Substitutions in a nanobody against a GIY-YIG domain-containing protein

The target is a GIY-YIG domain-containing protein from the Patescibacteria group.

Target sequence: MAYFVYMLLCEDGSYYTGITNDLVKRFRAHTQGLGASYTRSHRPVKIVYQESLPDKSSALKREHVVKQLTHAEKQLLCKAYVPQS

Starting nanobody, numbered sequentially rather than by an antibody scheme: QVQLVESGGGLVQAGDSLRLSCAASGLRVSYADVGWFRQAPGREREFVASINYDGTIRYGTDSVKGRFAISRDNAKNTMYLQMNSLKPEDTAVYYCAASLLGRRPDEFDYWGQGTQVTVSS

The predicted pose of the binder on its target:
């Protein structure tokens, strides 16, 4: 089952990184204040990066790497990302 | 803001070894996908080797496999290409590359200017 690593831009300019097997449901939960304590205090605006991984283990490894990025590196990641819609 | 600078190229004899370096700034190589490409005159740019963010290493063609080794030094924020048993057909401009985005293994966002490697017989 595919998992996603994703990053949210919050209205204060900060970023939130997470994983999920259902991006639509998870993003809705964040906007409703049911996603995480961070996004309850830092209103999420949109998904600015997502990446599909083949399983949860791979997604956890990628999430760890993305969480270790500096704010400047997260900005670079988002600038390079072109959403597929 | 991201800058990659290759060094270590030059003129060598067939059979020699050479180590290329790529110093990075504006991103940390320990959290990136990093790689080496080369381009000989009149040919298309060719994938040589890469290290994914998770440490997985890939090599391009059978001709470089077993002779070249990619590595990185996270403390120096530098990646390397060790080239052994060099042949005249290895003559090319060598480019380092990096990406933070989890793309296909040989797609990269940031590129160095290149360093010339010339192997004489």
């Amino acid at each position: 089952m595919a998992y996603f690593v994703y990053m949210l831009l919050c209205e204060d300019g900060s970023y939130y990184t997470g994983i999920t097997n259902d991006l639509v449901k998870r993003f809705r939960a964040h906007t409703q204040g049911l996603g995480a304590s961070y996004t309850r205090s830092h209103r999420p605006v949109k998904i600015v990066y997502q990446e599909s991984l083949p399983d949860k283990s791979s997604a956890l490894k990628r999430e760890h790497v993305v969480k270790q990025l500096t704010h400047a590196e997260k900005q670079l990641l988002c600038k390079a990302y072109v959403p597929q819609s | 803001q991201v800058q990659l600078v290759e060094s270590g190229g030059g003129l060598v004899q067939a059979g020699d070894s050479l180590r290329l370096s790529c110093a990075a700034s504006g991103l940390r190589v320990s959290y990136a996908d990093v790689g080496w490409f080369r381009q000989a005159p009149g040919r298309e740019r060719e994938f040589v080797a890469s290290i994914n963010y998770d440490g997985t290493i890939r090599y391009g063609t059978d001709s470089v496999k077993g002779r070249f080794a990619i590595s990185r030094d996270n403390a120096k924020n530098t990646m390397y290409l060790q080239m052994n048993s060099l042949k005249p057909e290895d003559t090319a401009v060598y480019y380092c590359a990096a990406s933070l985005l989890g793309r296909r293994p040989d797609e990269f966002d940031y590129w160095g200017q290149g360093t010339q490697v010339t192997v004489s017989s």

All structures and effects on binding are computed predictions, presumably reasonable but not measured.

The first design, Arg28Tyr+Leu100Trp, comes out far behind the starting nanobody, its parent, in the prediction. In the parent, Arg28 of CDR1 forms a salt bridge with target Glu73 and hydrogen-bonds to the target's Gln68 backbone, while Leu100 of CDR3 rests against target Glu73 and Leu76. The variant cannot be placed reliably, so lost charge and added bulk are only possible causes.

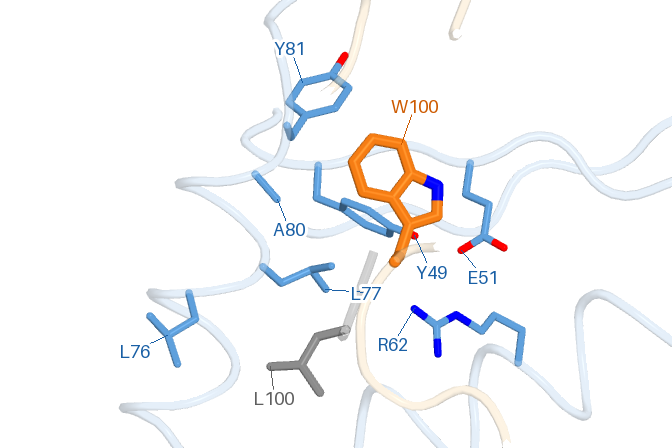
Leu100Trp is shown with the old side chain gray, the new one orange and target residues, including Arg62, Leu76 and Leu77, blue. Here and below, any dashes link polar atoms that lie close in one sampled model; some don't hold up in repeat predictions, and the text doesn't count them.

With Arg28His+Arg103Thr, predicted affinity falls sharply, and no dependable complex emerges. Histidine is shorter than arginine and mostly neutral, so it probably cannot keep the salt bridge to target Glu73. The parent's Arg103, in CDR3, only grazes target Ala80 and has less contact to lose.

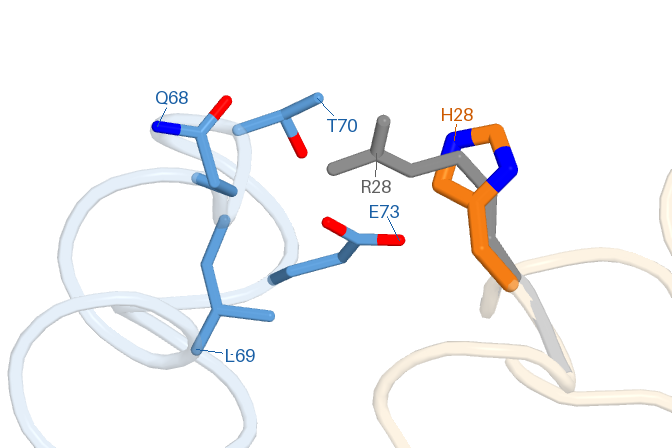
Arg28His is shown with target Gln68, Leu69, Thr70 and Glu73.

Predicted binding is much weaker for Tyr53Leu+Leu101Tyr. The parent's Tyr53, in CDR2, lies against target Arg62 and Val65, and its Leu101, in CDR3, sits among target Tyr49, Leu77, Ala80 and Tyr81. The variant's position is uncertain, but a larger, hydroxyl-bearing ring may fit that mostly hydrophobic patch poorly.

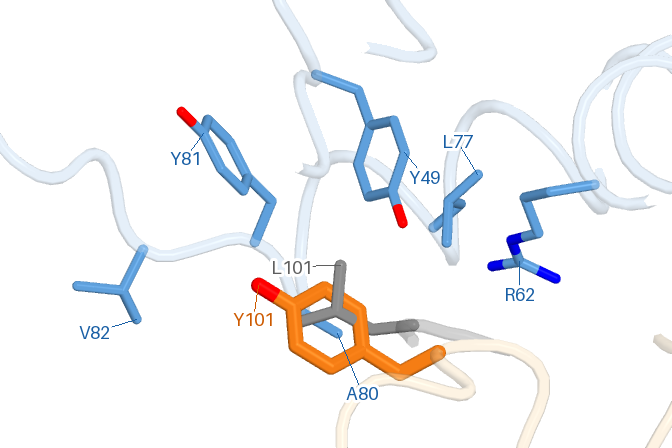
Leu101Tyr appears among target Tyr49, Leu77, Ala80 and Tyr81.

Ser30Arg+Arg103Asn comes out ahead in the prediction and becomes the parent. Binder position 30, in CDR1, has no persistent target contact before or after, while position 103 exchanges a light touch on target Ala80 for equally light ones on Glu51 and Leu53. These marginal contacts do not explain the gain.

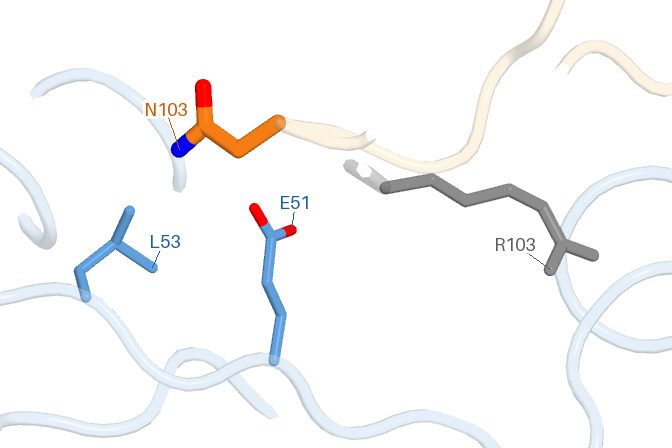
Arg103Asn is shown beside target Glu51 and Leu53.

For Tyr53Glu+Asn103Tyr, predicted affinity falls far below the new parent's, and the binding geometry is unresolved. Glutamate could in principle pair with target Arg62, but it lacks the broad ring that covers Arg62 and Val65. The bulkier side chain at binder position 103 may also contribute.

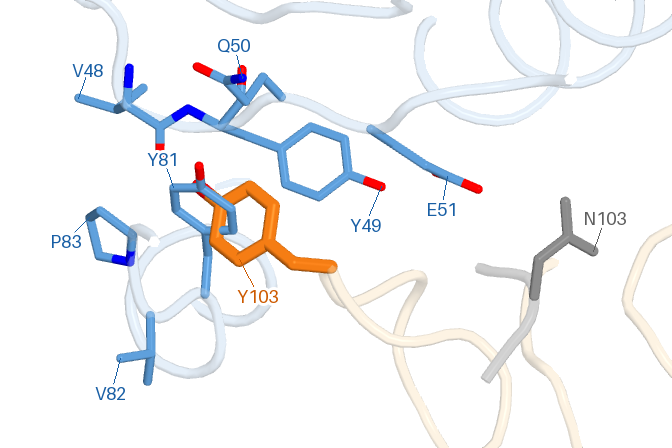
Asn103Tyr appears near target Tyr49, Glu51, Tyr81 and Val82.

Tyr53Glu+Asn103Ile also comes out far behind in the prediction, again without a trustworthy placement. The shared loss of the ring against target Arg62 and Val65 casts suspicion on Tyr53Glu, although both designs also replace the binder's polar Asn103 with something more hydrophobic.

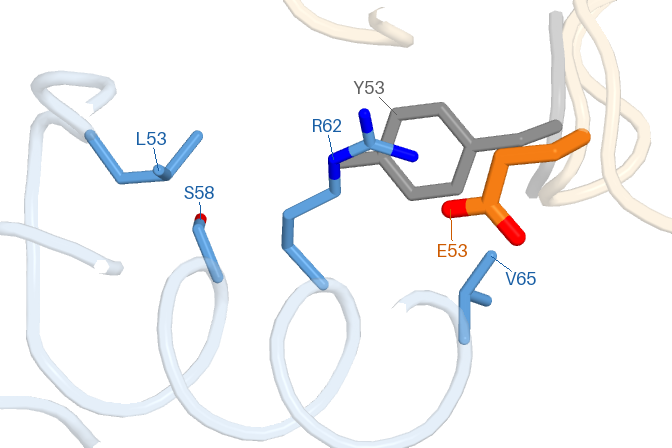
Tyr53Glu is shown with target Leu53, Ser58, Arg62 and Val65.

Leu101Met+Asn103Asp makes predicted binding much weaker and leaves the complex poorly defined. Flexible methionine may fill the patch around target Leu77 and Tyr81 less snugly than branched leucine. Aspartate also brings a negative charge to a position that brushes target Glu51, where repulsion is plausible.

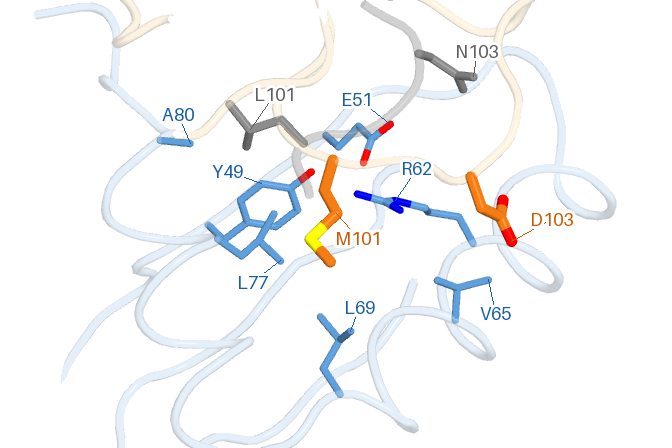
Leu101Met+Asn103Asp appears with target Tyr49, Glu51, Leu77 and Ala80.

Predicted affinity falls steeply with Arg28Asn+Tyr110Glu. Neutral asparagine cannot reproduce the salt bridge to target Glu73, and glutamate puts a charge where the parent's Tyr110, in CDR3, skims the target's hydrophobic Leu76. Either could matter, as the variant's own contacts cannot be assigned.

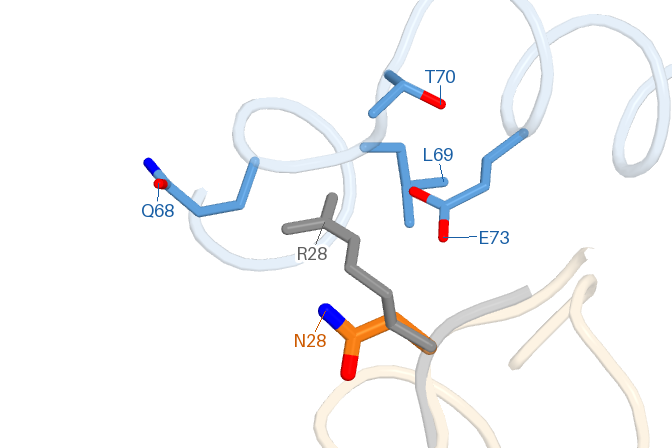
Arg28Asn is drawn with target Gln68, Leu69, Thr70 and Glu73.

In the prediction, Tyr31Asp+Gly102Leu comes out far behind. The parent's Tyr31, in CDR1, covers target Val65, Gln68 and Leu69, a largely nonpolar helical surface unlikely to suit a short, charged aspartate. Leucine adds bulk where Gly102 of CDR3 approaches target Tyr49, Glu51 and Arg62, but there is no reliable structure to show whether it crowds them.

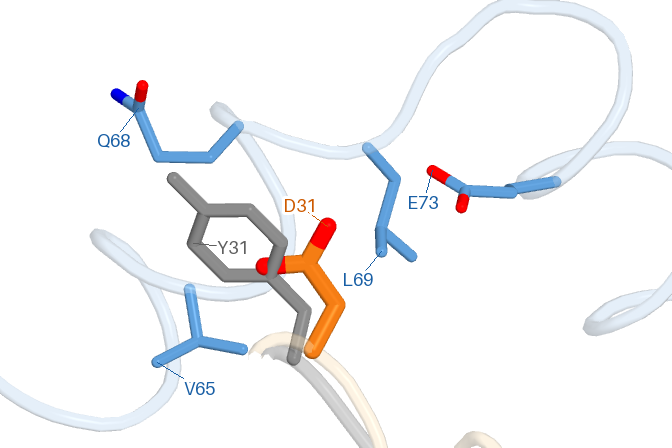
Tyr31Asp is shown with target Val65, Gln68, Leu69 and Glu73.

With Gly26Glu+Asp109Ser, predicted affinity rises, and both substitutions are carried forward. Binder position 26, in CDR1, stays in faint contact with target Leu76, as does position 109, in CDR3, with target Ala80. Elsewhere, binder Leu101 loses its packing against target Tyr49. The contacts offer no clear reason for the improvement.

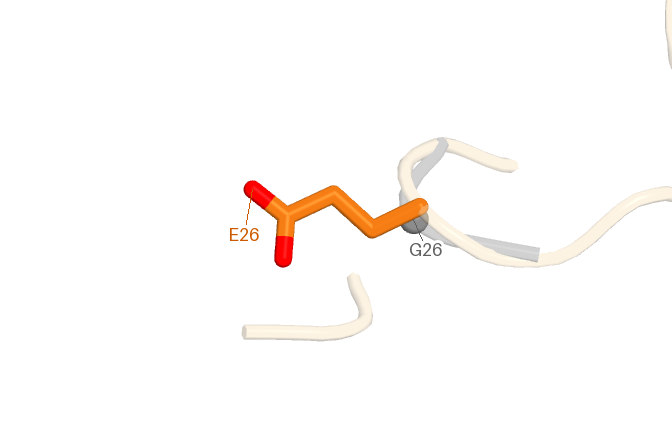
Gly26Glu is shown with no target residue close enough to be drawn.

Gly102Thr+Asn103Lys gives stronger predicted binding and becomes the next parent. Beforehand, the binder's Gly102 backbone hydrogen-bonds to target Tyr49, and its Asn103 to the backbone of target Ser52. Both bonds disappear: binder Thr102 has no lasting contact, and Lys103 only brushes target Ala80, Tyr81 and Val82. However, binder Leu101 regains its contact with target Tyr49, so the pair may help by reseating CDR3.

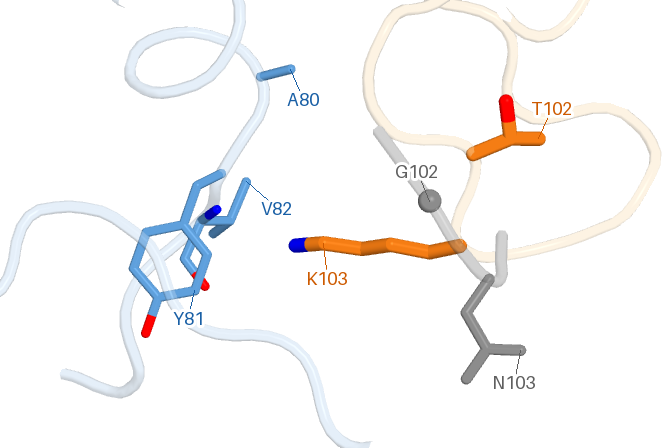
Gly102Thr+Asn103Lys appears beside target Ala80, Tyr81 and Val82.

Tyr31Ile+Leu100Tyr comes out far behind this parent in the prediction, with no credible bound arrangement. Isoleucine is hydrophobic but may not span target Val65, Gln68 and Leu69 as tyrosine does. At binder position 100, tyrosine, like tryptophan earlier, may be too large for the space beside target Glu73 and Leu76.

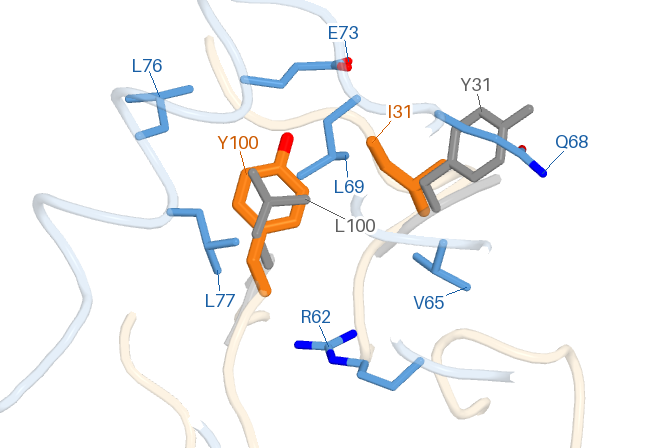
Tyr31Ile+Leu100Tyr is shown with target Val65, Gln68, Leu69, Glu73 and Leu76.

For Leu100Ile+Tyr110Phe, predicted binding is much weaker. Binder Ile100 keeps target Glu73 and Leu76 and adds Leu69 and Leu77, and Phe110 settles more firmly against target Leu76. Yet the backbone hydrogen bond from position 100 to target Arg62 is lost, while binder Tyr53 gains a hydrogen bond to that arginine. Binder Leu101 leaves target Tyr49, Ala80 and Tyr81 for Arg62 and Val65. Isoleucine branches next to the backbone and may shift the loop, at a cost the new contacts do not repay.

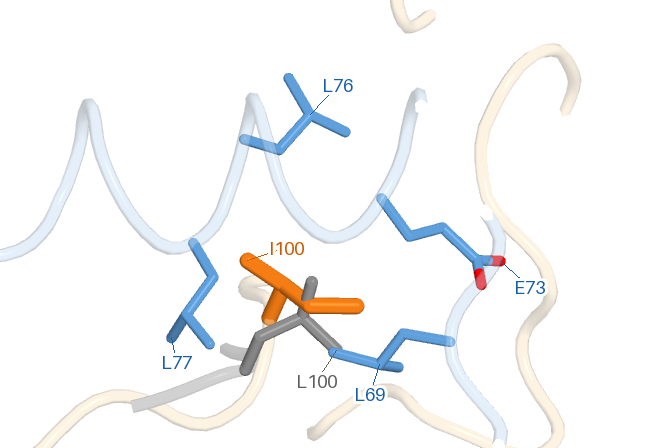
Leu100Ile appears among target Leu69, Glu73, Leu76 and Leu77.

Arg28Gly+Tyr31Asn brings a large fall in predicted affinity. Binder Gly28 retains the backbone hydrogen bond that arginine makes to target Glu73, but loses the salt bridge and the bond to target Gln68. Binder Asn31 keeps only target Val65, and Leu100 loses target Leu76. The backbone bond apparently cannot compensate for the smaller CDR1 side chains.

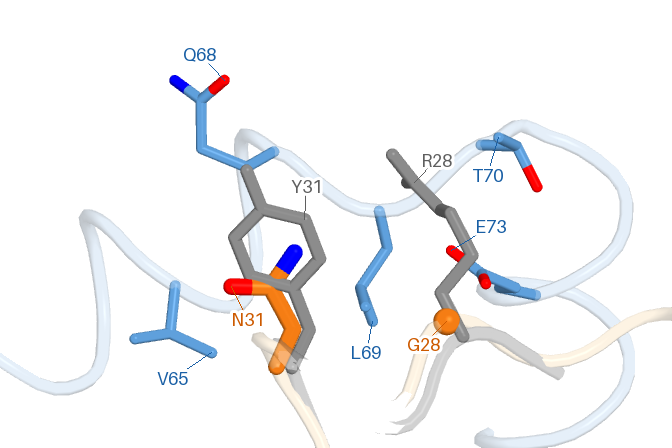
Arg28Gly+Tyr31Asn is drawn with target Val65, Gln68, Leu69 and Glu73.

The prediction puts Tyr53Gly+Leu101Met far behind. Without the ring, binder position 53 loses target Arg62 and scarcely reaches Val65. Binder Met101 keeps leucine's contacts with target Tyr49, Glu51 and Tyr81 and trades Ala80 for Leu77. In CDR1, Tyr31 loses target Leu69, while Arg28 gains packing against target Glu73. The missing ring seems the likelier cause, though its effect is not isolated.

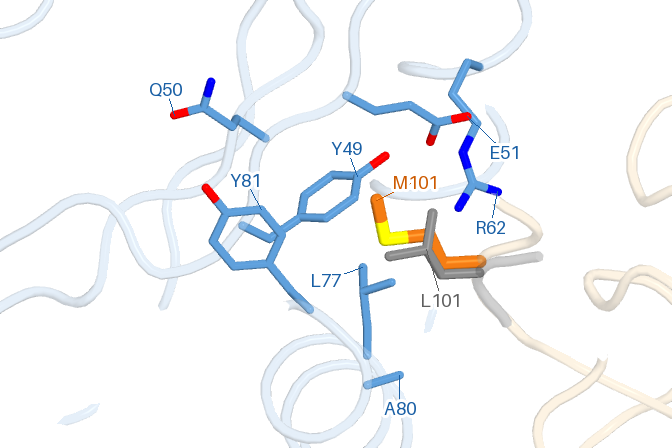
Leu101Met is shown with target Tyr49, Glu51, Leu77, Ala80 and Tyr81.

Predicted binding is weaker with Tyr53Trp+Leu101Thr. Binder Trp53 preserves the contacts with target Arg62 and Val65 and adds Lys61. The smaller, more polar Thr101 gives up leucine's packing and makes only glancing contact with target Tyr49, Arg62 and Leu77. An underfilled patch probably accounts for the loss, which the retained aromatic contact may limit.

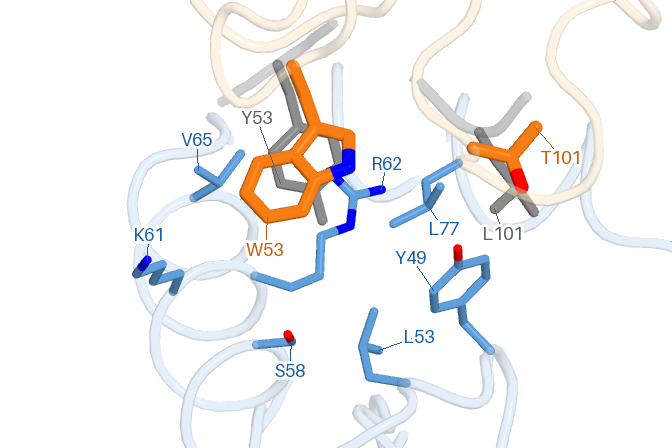
Tyr53Trp+Leu101Thr appears with target Tyr49, Lys61, Arg62, Val65 and Leu77.

With Arg28Lys+Tyr53Phe, predicted affinity falls sharply, and the nanobody has no well-defined position. Both charge and ring are conserved, so finer features may matter: arginine's capacity to bond to target Gln68 and Glu73 at once, or the tyrosine hydroxyl. The design does not separate the two.

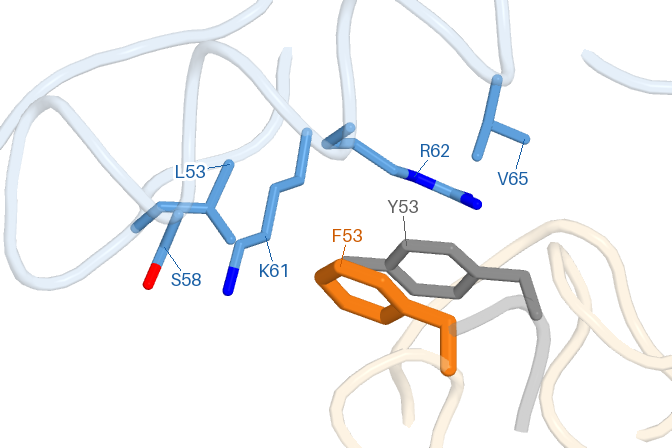
Tyr53Phe is drawn with target Lys61, Arg62 and Val65.

The best design overall carries Gly26Glu+Ser30Arg+Gly102Thr+Arg103Lys+Asp109Ser relative to the start. Its predicted binding is much stronger than the starting nanobody's, and its interface is modelled with confidence.

Final sequence: QVQLVESGGGLVQAGDSLRLSCAASELRVRYADVGWFRQAPGREREFVASINYDGTIRYGTDSVKGRFAISRDNAKNTMYLQMNSLKPEDTAVYYCAASLLTKRPDEFSYWGQGTQVTVSS

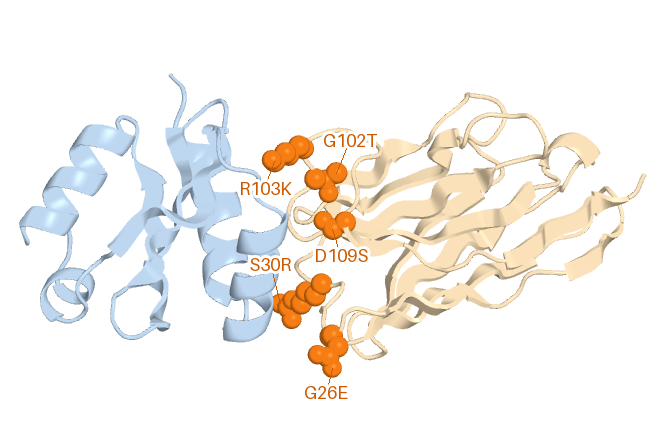
The whole final complex shows the target in pale blue, the binder in pale orange and side chains that differ from the start as orange spheres.

The predictions favor keeping the five binder residues that carry the interface. In CDR1, Arg28 supplies a long, positive, hydrogen-bonding side chain for target Glu73 and the Gln68 backbone, and Tyr31 supplies a broad ring for target Val65, Gln68 and Leu69. In CDR2, Tyr53 lays another ring against target Arg62 and Val65. In CDR3, medium-sized aliphatic side chains are favored: Leu100 meets target Glu73 and Leu76 while its backbone bonds to Arg62, and Leu101 fits among target Tyr49, Glu51, Ala80 and Tyr81.

Every design that alters one of these five comes out behind in the prediction, although paired substitutions leave individual effects uncertain. The predictions therefore argue against removing the arginine, replacing the tyrosines with small or acidic residues, or enlarging, shrinking or reshaping the leucines. They favor instead polar or charged substitutions at the margins, as at binder positions 26, 30, 102, 103 and 109, with the central side chains left intact.